Substitutions in an antibody Fv against Lotharella dynein light chain

The target was dynein light chain from Lotharella: MSDAKRPEAKKPEAKKDQNLVVIKVCKMAENMADIAVKTMIEGLEQSNDLHQAADYVKKKFEADKFVDEASGEKISTKGVWHCCIGRKFGAFVTFAEGNYIQFYYRQLCVIIWKSS

The starting Fv was: VH: QVQLVQSGGEVKKPGASVKVSCKASGYTSPNNVISWVRQAPGQGLEWMGWIDLNSGDTNYEQKFQGRVTMTTDTSTGTAYMELRSLTSDDTAVYYCARARLLYFENTLVLTMRVWGQGTTVTVSS VL: DIQLTQSPDSLAVSLGERATINCKSSQSLLNSNGEDYGLAWYQQKPGQPPKLLIYWASYRASGVPDRFSGSGSGTDFTLTISSLQAEDVAVYYCQQSYGGPVTFGGGTKVDIK

Structure prediction before any mutation:
Amino acid sequence: MSDAKRPEAKKPEAKKDQNLVVIKVCKMAENMADIAVKTMIEGLEQSNDLHQAADYVKKKFEADKFVDEASGEKISTKGVWHCCIGRKFGAFVTFAEGNYIQFYYRQLCVIIWKSS
Amino acid sequence: QVQLVQSGGEVKKPGASVKVSCKASGYTSPNNVISWVRQAPGQGLEWMGWIDLNSGDTNYEQKFQGRVTMTTDTSTGTAYMELRSLTSDDTAVYYCARARLLYFENTLVLTMRVWGQGTTVTVSS
Amino acid sequence: DIQLTQSPDSLAVSLGERATINCKSSQSLLNSNGEDYGLAWYQQKPGQPPKLLIYWASYRASGVPDRFSGSGSGTDFTLTISSLQAEDVAVYYCQQSYGGPVTFGGGTKVDIK
Repeated sequence: MSDAKRPEAKKPEAKKDQNLVVIKVCKMAENMADIAVKTMIEGLEQSNDLHQAADYVKKKFEADKFVDEASGEKISTKGVWHCCIGRKFGAFVTFAEGNYIQFYYRQLCVIIWKSS
Repeated sequence: QVQLVQSGGEVKKPGASVKVSCKASGYTSPNNVISWVRQAPGQGLEWMGWIDLNSGDTNYEQKFQGRVTMTTDTSTGTAYMELRSLTSDDTAVYYCARARLLYFENTLVLTMRVWGQGTTVTVSS
Repeated sequence: DIQLTQSPDSLAVSLGERATINCKSSQSLLNSNGEDYGLAWYQQKPGQPPKLLIYWASYRASGVPDRFSGSGSGTDFTLTISSLQAEDVAVYYCQQSYGGPVTFGGGTKVDIK
């Protein structure tokens, strides 16, 4: 596997389309990060209004009904959640440990976190 | 639950090709791909590449570029890996794995969360 | 390509004792935020496929016992089994995906002494 041969750049344009998700900061378990991204995309697909998309994410998380698709185990999202979506903004928030993610999707910056 | 079921073992002659199937069941998010990893007898793990079940996009390890083709059948949720021009060095167990592919700025992260049972390919004269 | 060197190649540990496995990367795996998301650990028992134990250097996968922990940063990473059990006899592999093609360490075989 690891030979000295020069590989093609994996620096990947492998998923260059408009559906690319780029995580900037992740302070949550991988399965929770997955549902955060997936839920945000669902919200954006259902509404052109960013406020409605953010509301969708908040309500889905607070419903606390997520299941890890690989293991079948519940992913707890119990608590008060928040979602911020925009193209250019600064934000610094206090969050419950292990319950924060910031990512880019379609040139939108998305932050999802739990205050408790 | 996500499960991966692979096709059965095969015995091939040098110069032949093999096509291994990997049926993925259950829902998948847009950040998931099927990664292929092989393991020669008594050896470690060797990554071959991945394919996105939805888009068909592929990324092959350079060693296999030109000899491997990964494809999908989206109607059945099945990924395929075909390896051509087999030699005895290709004797191995071939695994598919459902992997999460995440981009962290300039960093690609691939985590293989669920593995198939493996498909033994034996190449002998 | 980034090479991962595991040490030792094999080790024998008494039941209930601590097992320590090292993985050294030829290049730093730190991202621009100082985080090591590109390092994972897998367990492979005889005749079985690999199983994810640790992702992002230190996060335990679902269903993995607390005795398994990952630590380290940059180029030096450690998998620790705090109290070895009989079912932990396996080969352990580290894996990176930070620097291009995915690569694995050579494996560390863990046996009961």

Every structure and binding outcome here was computed, and none was measured.

The first variant was H:N31L+L:Y37F (H: and L: mark the sequentially numbered heavy and light chains; target residues have no prefix). H:N31 had no steady contact, while L:Y37 hydrogen-bonded to the C26 backbone. The pair likely made a better binder and became the parent. The pose shifted, H:L31 settled against V21, D34 and V37, and H:P30 reached I41, while L:F37 only grazed C26. The new hydrophobic packing probably outweighed the lost hydrogen bond.

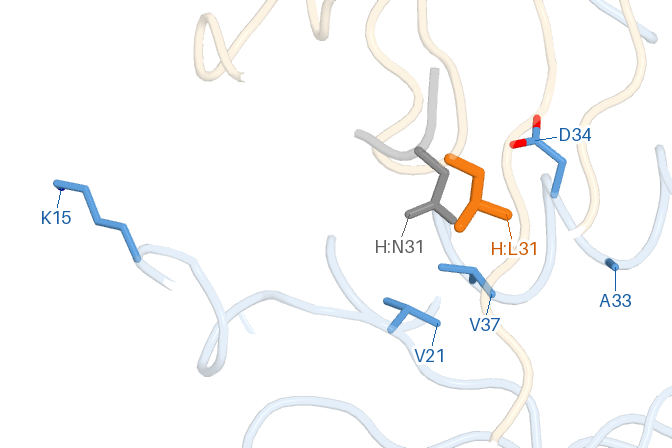
H:N31L, with the old side chain gray, the new one orange, and target residues including V21, D34 and V37 blue. Only one of the repeated predictions is pictured each time, with dashes for its possible hydrogen bonds; the text follows the consensus of the predictions, so the two can differ.

In H:L53P+H:L102M, the first leucine had no regular partner and the second lay against I23. Predicted binding improved greatly, and both substitutions were carried forward. H:P53 made no steady contact, but H:M102 spanned I23 and E30, while H:Y27 hydrogen-bonded to D34 and the H:T28 backbone to K38. Flexible methionine may have fitted better, though the proline could have helped indirectly.

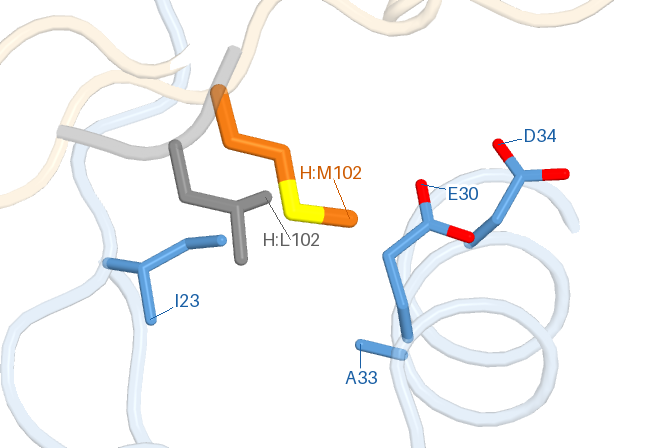
H:L102M beside target I23, E30, A33 and D34.

L:N31D+L:Y98D changed an asparagine whose backbone bonded to R6 and a tyrosine resting on A9. There was reason to expect neither stronger nor weaker binding, so the parent stayed. L:D31 lost its contact and L:D98 merely brushed K10, suggesting that these contacts near the target's N-terminus mattered little.

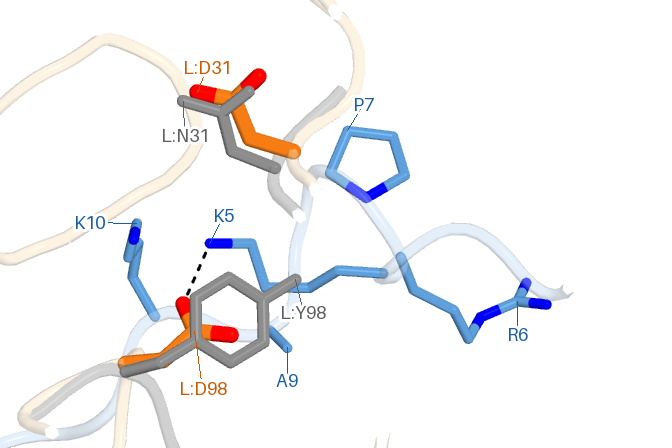
L:N31D+L:Y98D near target R6, A9 and K10.

H:S55D+H:F104Y replaced a serine that grazed D17 and a phenylalanine packed against I23. Bearing both, the Fv was predicted to bind far less strongly. H:D55 had no steady partner, and H:Y104 touched both I23 and K24. These contacts did not explain the drop.

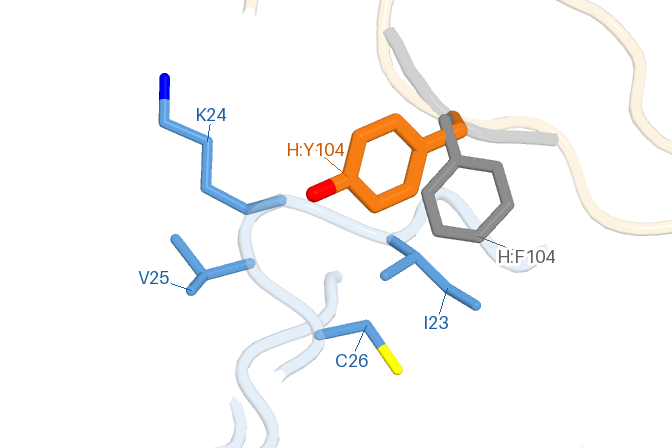
H:F104Y beside target I23, K24 and C26.

Before H:L31Y+L:Q27V, the leucine sat on V21 and V37 and the glutamine had no lasting contact. Modelled binding deteriorated sharply. H:Y31 touched D34 and V37 but not V21, L:V27 skimmed P7, and the H:Y27 and H:T28 backbone hydrogen bonds to the target helix gave way. The ring was perhaps too bulky to seat CDR-H1 as leucine had.

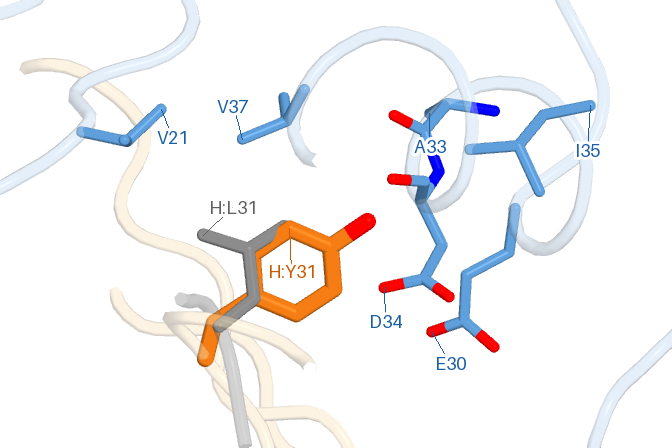
H:L31Y among target V21, D34 and V37.

L:N33A+L:Y55R removed a marginal contact with K24 and a framework tyrosine that lay against E30 and bonded to its backbone. This was likely a far poorer binder than the parent. No reliable pose emerged, so losing the tyrosine's hold on E30 was only a plausible explanation.

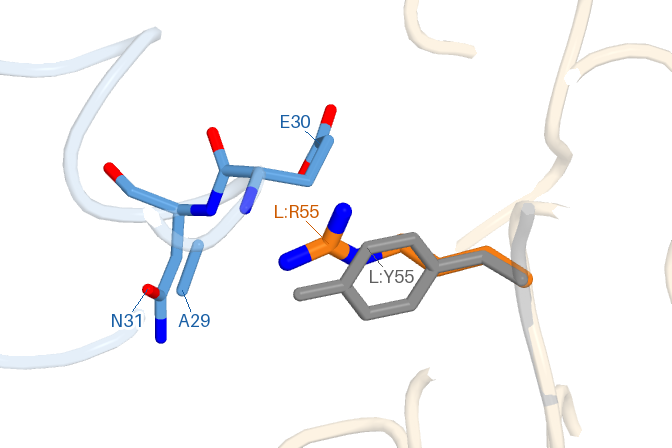
L:Y55R, laid onto the parent's pose, near target A29, E30 and N31.

H:P30K+L:Y55H changed that tyrosine again, along with a proline nestled against K38 and I41. Predicted binding fell steeply. In a shifted pose, H:K30 reached N19, I41 and Y105, CDR-H1 lost hydrogen bonds to D34 and K38, and L:H55 touched E30 without bonding to its backbone. Either a loosened loop or the missing hydroxyl could have been responsible.

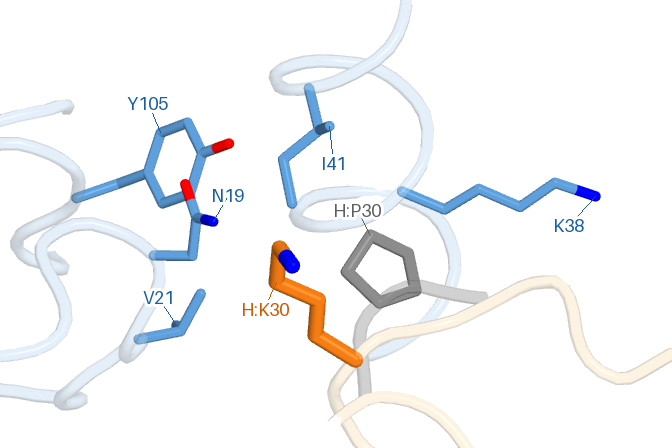
H:P30K near target N19, K38, I41 and Y105.

H:D57Y+H:M102K replaced an aspartate lying against K16 and the methionine on I23 and E30. There was reason to expect much weaker binding. H:Y57 made no steady contact, and although H:K102 formed salt bridges with E30 and D34, the pose moved and the same CDR-H1 bonds broke. The bridges may not have repaid the cost of placing a charge beside I23.

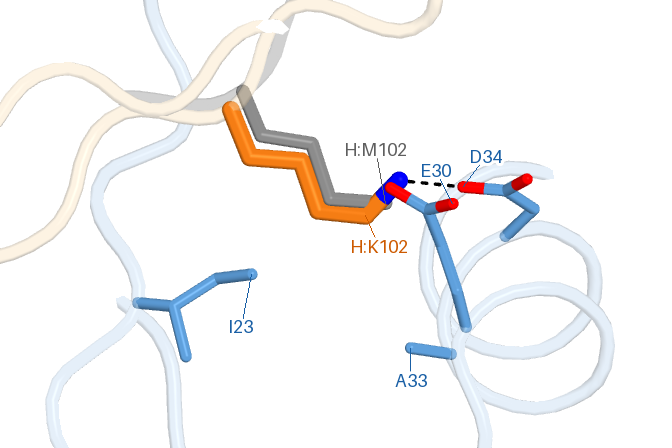
H:M102K beside target I23, E30 and D34.

Next came H:S55V+H:D57Y+H:R113W+L:Y98W. In the parent, H:S55 grazed D17, H:D57 touched K16, H:R113 formed salt bridges with E30 and D68, and L:Y98 rested on A9. The variant was predicted to bind with about the same strength and was not kept. H:V55 and H:Y57 had no steady contacts, H:W113 only brushed D34 and A70, and L:W98 lay on R6 and P7. The bridges seemed dispensable, or were offset by new hydrogen bonds from H:N32 and H:T111. Tolerance of H:D57Y here also pointed to H:M102K as the previous variant's problem.

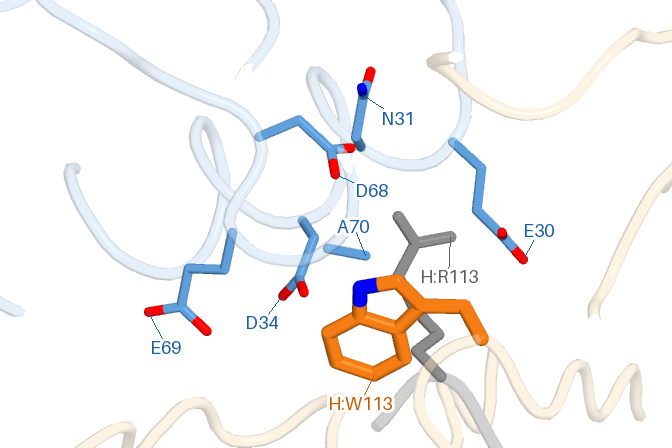
H:R113W near target E30, D34, D68 and A70.

H:P30T+H:R98I+H:F104H+L:L30E altered, respectively, packing on K38 and I41, a salt bridge to E69, packing on I23 and a faint contact with R6. Computed binding deteriorated severely. No dependable pose was found. Disturbing CDR-H1 and CDR-H3 together may have been too much, but no single substitution could be blamed.

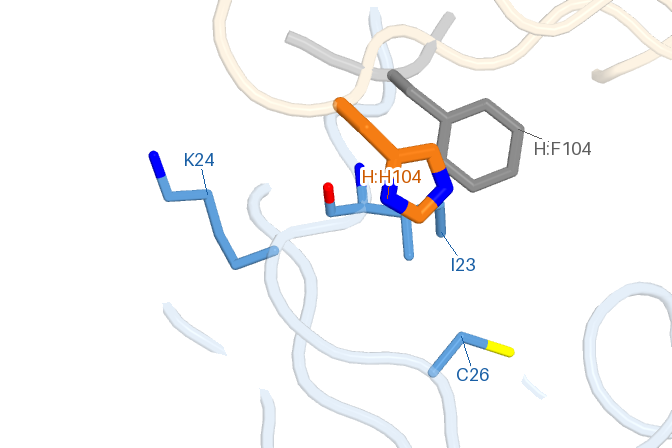
H:F104H with target I23, K24 and C26.

In H:T107D+H:R113N, the threonine had no steady partner and the arginine paired with E30 and D68. The variant was likely on par with the parent, which was retained. H:D107 remained free, H:N113 hydrogen-bonded to E69, and H:V2 also engaged E69. Again the arginine's charge appeared replaceable.

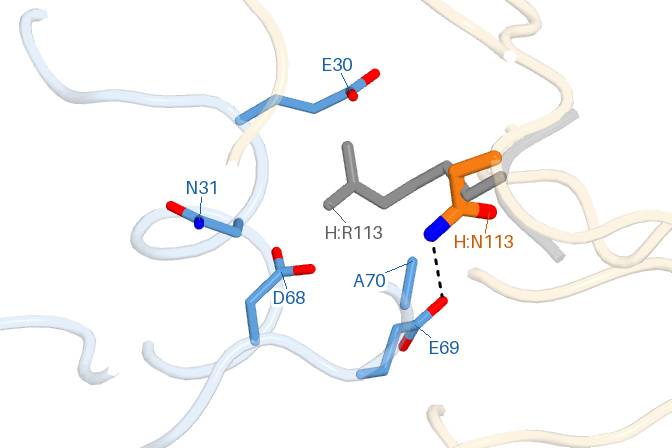
H:R113N near target E30, D68 and E69.

H:S29D+H:S55T+L:S32N+L:S62T replaced four serines. H:S29 hydrogen-bonded to D34, H:S55 and L:S32 grazed D17 and R6, and L:S62 touched D68 while bonding to S71 and E73. Predicted binding worsened greatly. H:D29 gained a salt bridge to K38 but sat close to the acidic D34 and E69, and neighbouring CDR-H1 bonds broke. L:T62 touched S71 and E73 without hydrogen bonds, and the other two made no steady contact. Charge repulsion and lost bonds probably both contributed.

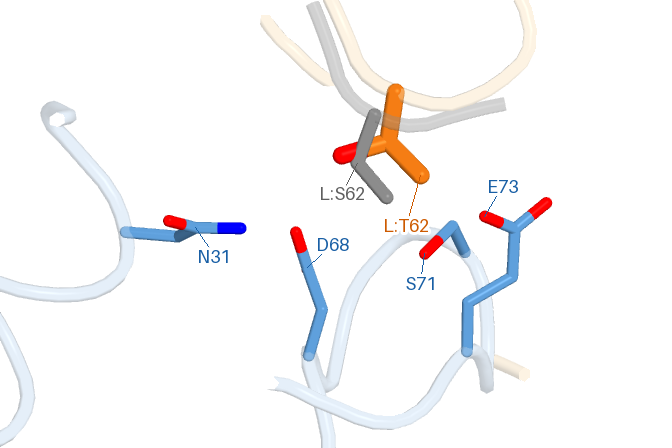
L:S62T beside target D68, S71 and E73.

H:R100K+H:M102K changed an arginine bridging to E30, D34 and E69, and the methionine on I23 and E30. There was reason to expect far weaker binding. The pose shifted, both lysines paired with D34, and H:Y27 and H:S29 lost their bonds to it. The lysines may have displaced CDR-H1 from that aspartate, consistent with the earlier H:M102K variant.

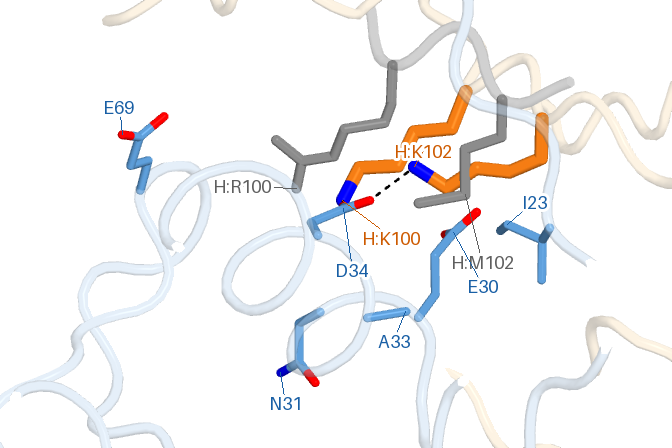
H:R100K+H:M102K near target I23, E30, D34 and E69.

H:D52N+H:R100L+H:Y103R+H:V109S replaced the same arginine, two residues without steady contacts, and a tyrosine that lay on L20 and V22 with its backbone bonded to that of I23. Bearing these, the Fv was predicted to bind more strongly, and it became the parent. In an adjusted pose, H:L100 packed against E30 and D34 without salt bridges, and H:M102 reached D34. H:R103 preserved the tyrosine's contacts, H:S109 brushed E30 and H:N52 stayed free. Packing seemed able to stand in for charge at H:100, though the gain belonged to the whole set.

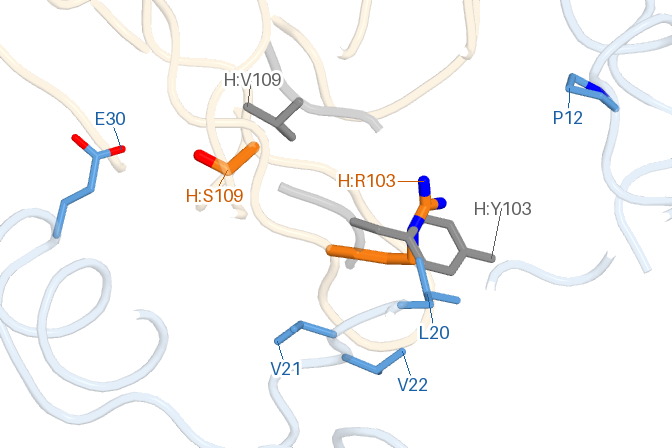
H:Y103R+H:V109S near target L20, V22 and E30.

H:S29P+H:R103G removed the hydroxyl bonded to D34 and the side chain covering L20 and V22. Modelled binding deteriorated greatly. The pose moved, H:P29 only grazed K38, and H:T28 and H:P30 let go of that lysine. H:G103 kept just the backbone bond to I23. Both lost side chains may have helped hold their loops in place.

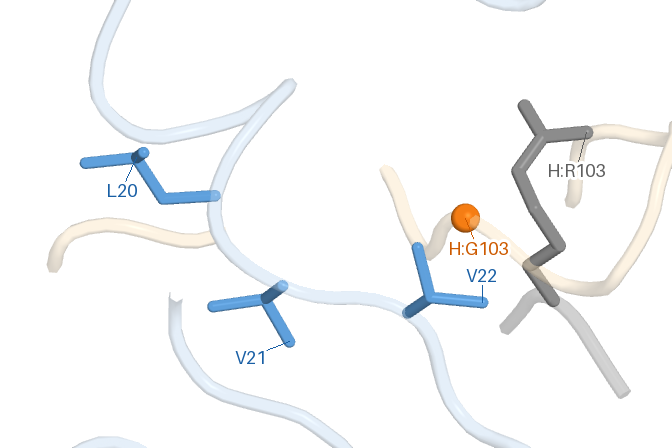
H:R103G beside target L20, V21 and V22.

The best design carried H:N31L+H:D52N+H:L53P+H:R100L+H:L102M+H:Y103R+H:V109S+L:Y37F. It had a confidently modelled interface and was predicted to bind far better than the starting Fv.

Its sequence was: VH: QVQLVQSGGEVKKPGASVKVSCKASGYTSPLNVISWVRQAPGQGLEWMGWINPNSGDTNYEQKFQGRVTMTTDTSTGTAYMELRSLTSDDTAVYYCARALLMRFENTLSLTMRVWGQGTTVTVSS VL: DIQLTQSPDSLAVSLGERATINCKSSQSLLNSNGEDFGLAWYQQKPGQPPKLLIYWASYRASGVPDRFSGSGSGTDFTLTISSLQAEDVAVYYCQQSYGGPVTFGGGTKVDIK

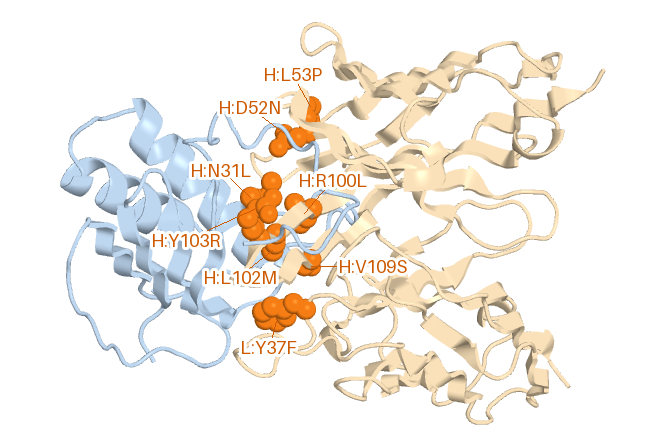
The final complex, with the target pale blue, the binder pale orange and the substituted side chains as orange spheres.

Overall, the predictions favored a binder that gripped both the helix from E30 to I41 and the stretch from L20 to K24. In CDR-H1, that meant leucine at H:31 over V21 and V37, proline at H:30, and hydrogen bonds from H:Y27, H:T28 and H:S29 to D34 and K38. In CDR-H3, it meant nonpolar side chains at H:100, H:102 and H:104, and one at H:103 long enough to cover L20 and V22. The best design also kept H:R98 on E69, L:Y55 on E30 and L:S62 on S71 and E73, though none was changed alone. Contacts near the target's N-terminus and the charge at H:113 looked negotiable. The predictions disfavored variants with lysine at H:102, tyrosine at H:31, or aspartate or proline at H:29. Acidic as this site was, extra salt bridges never rescued a variant that had lost its CDR-H1 hydrogen bonds.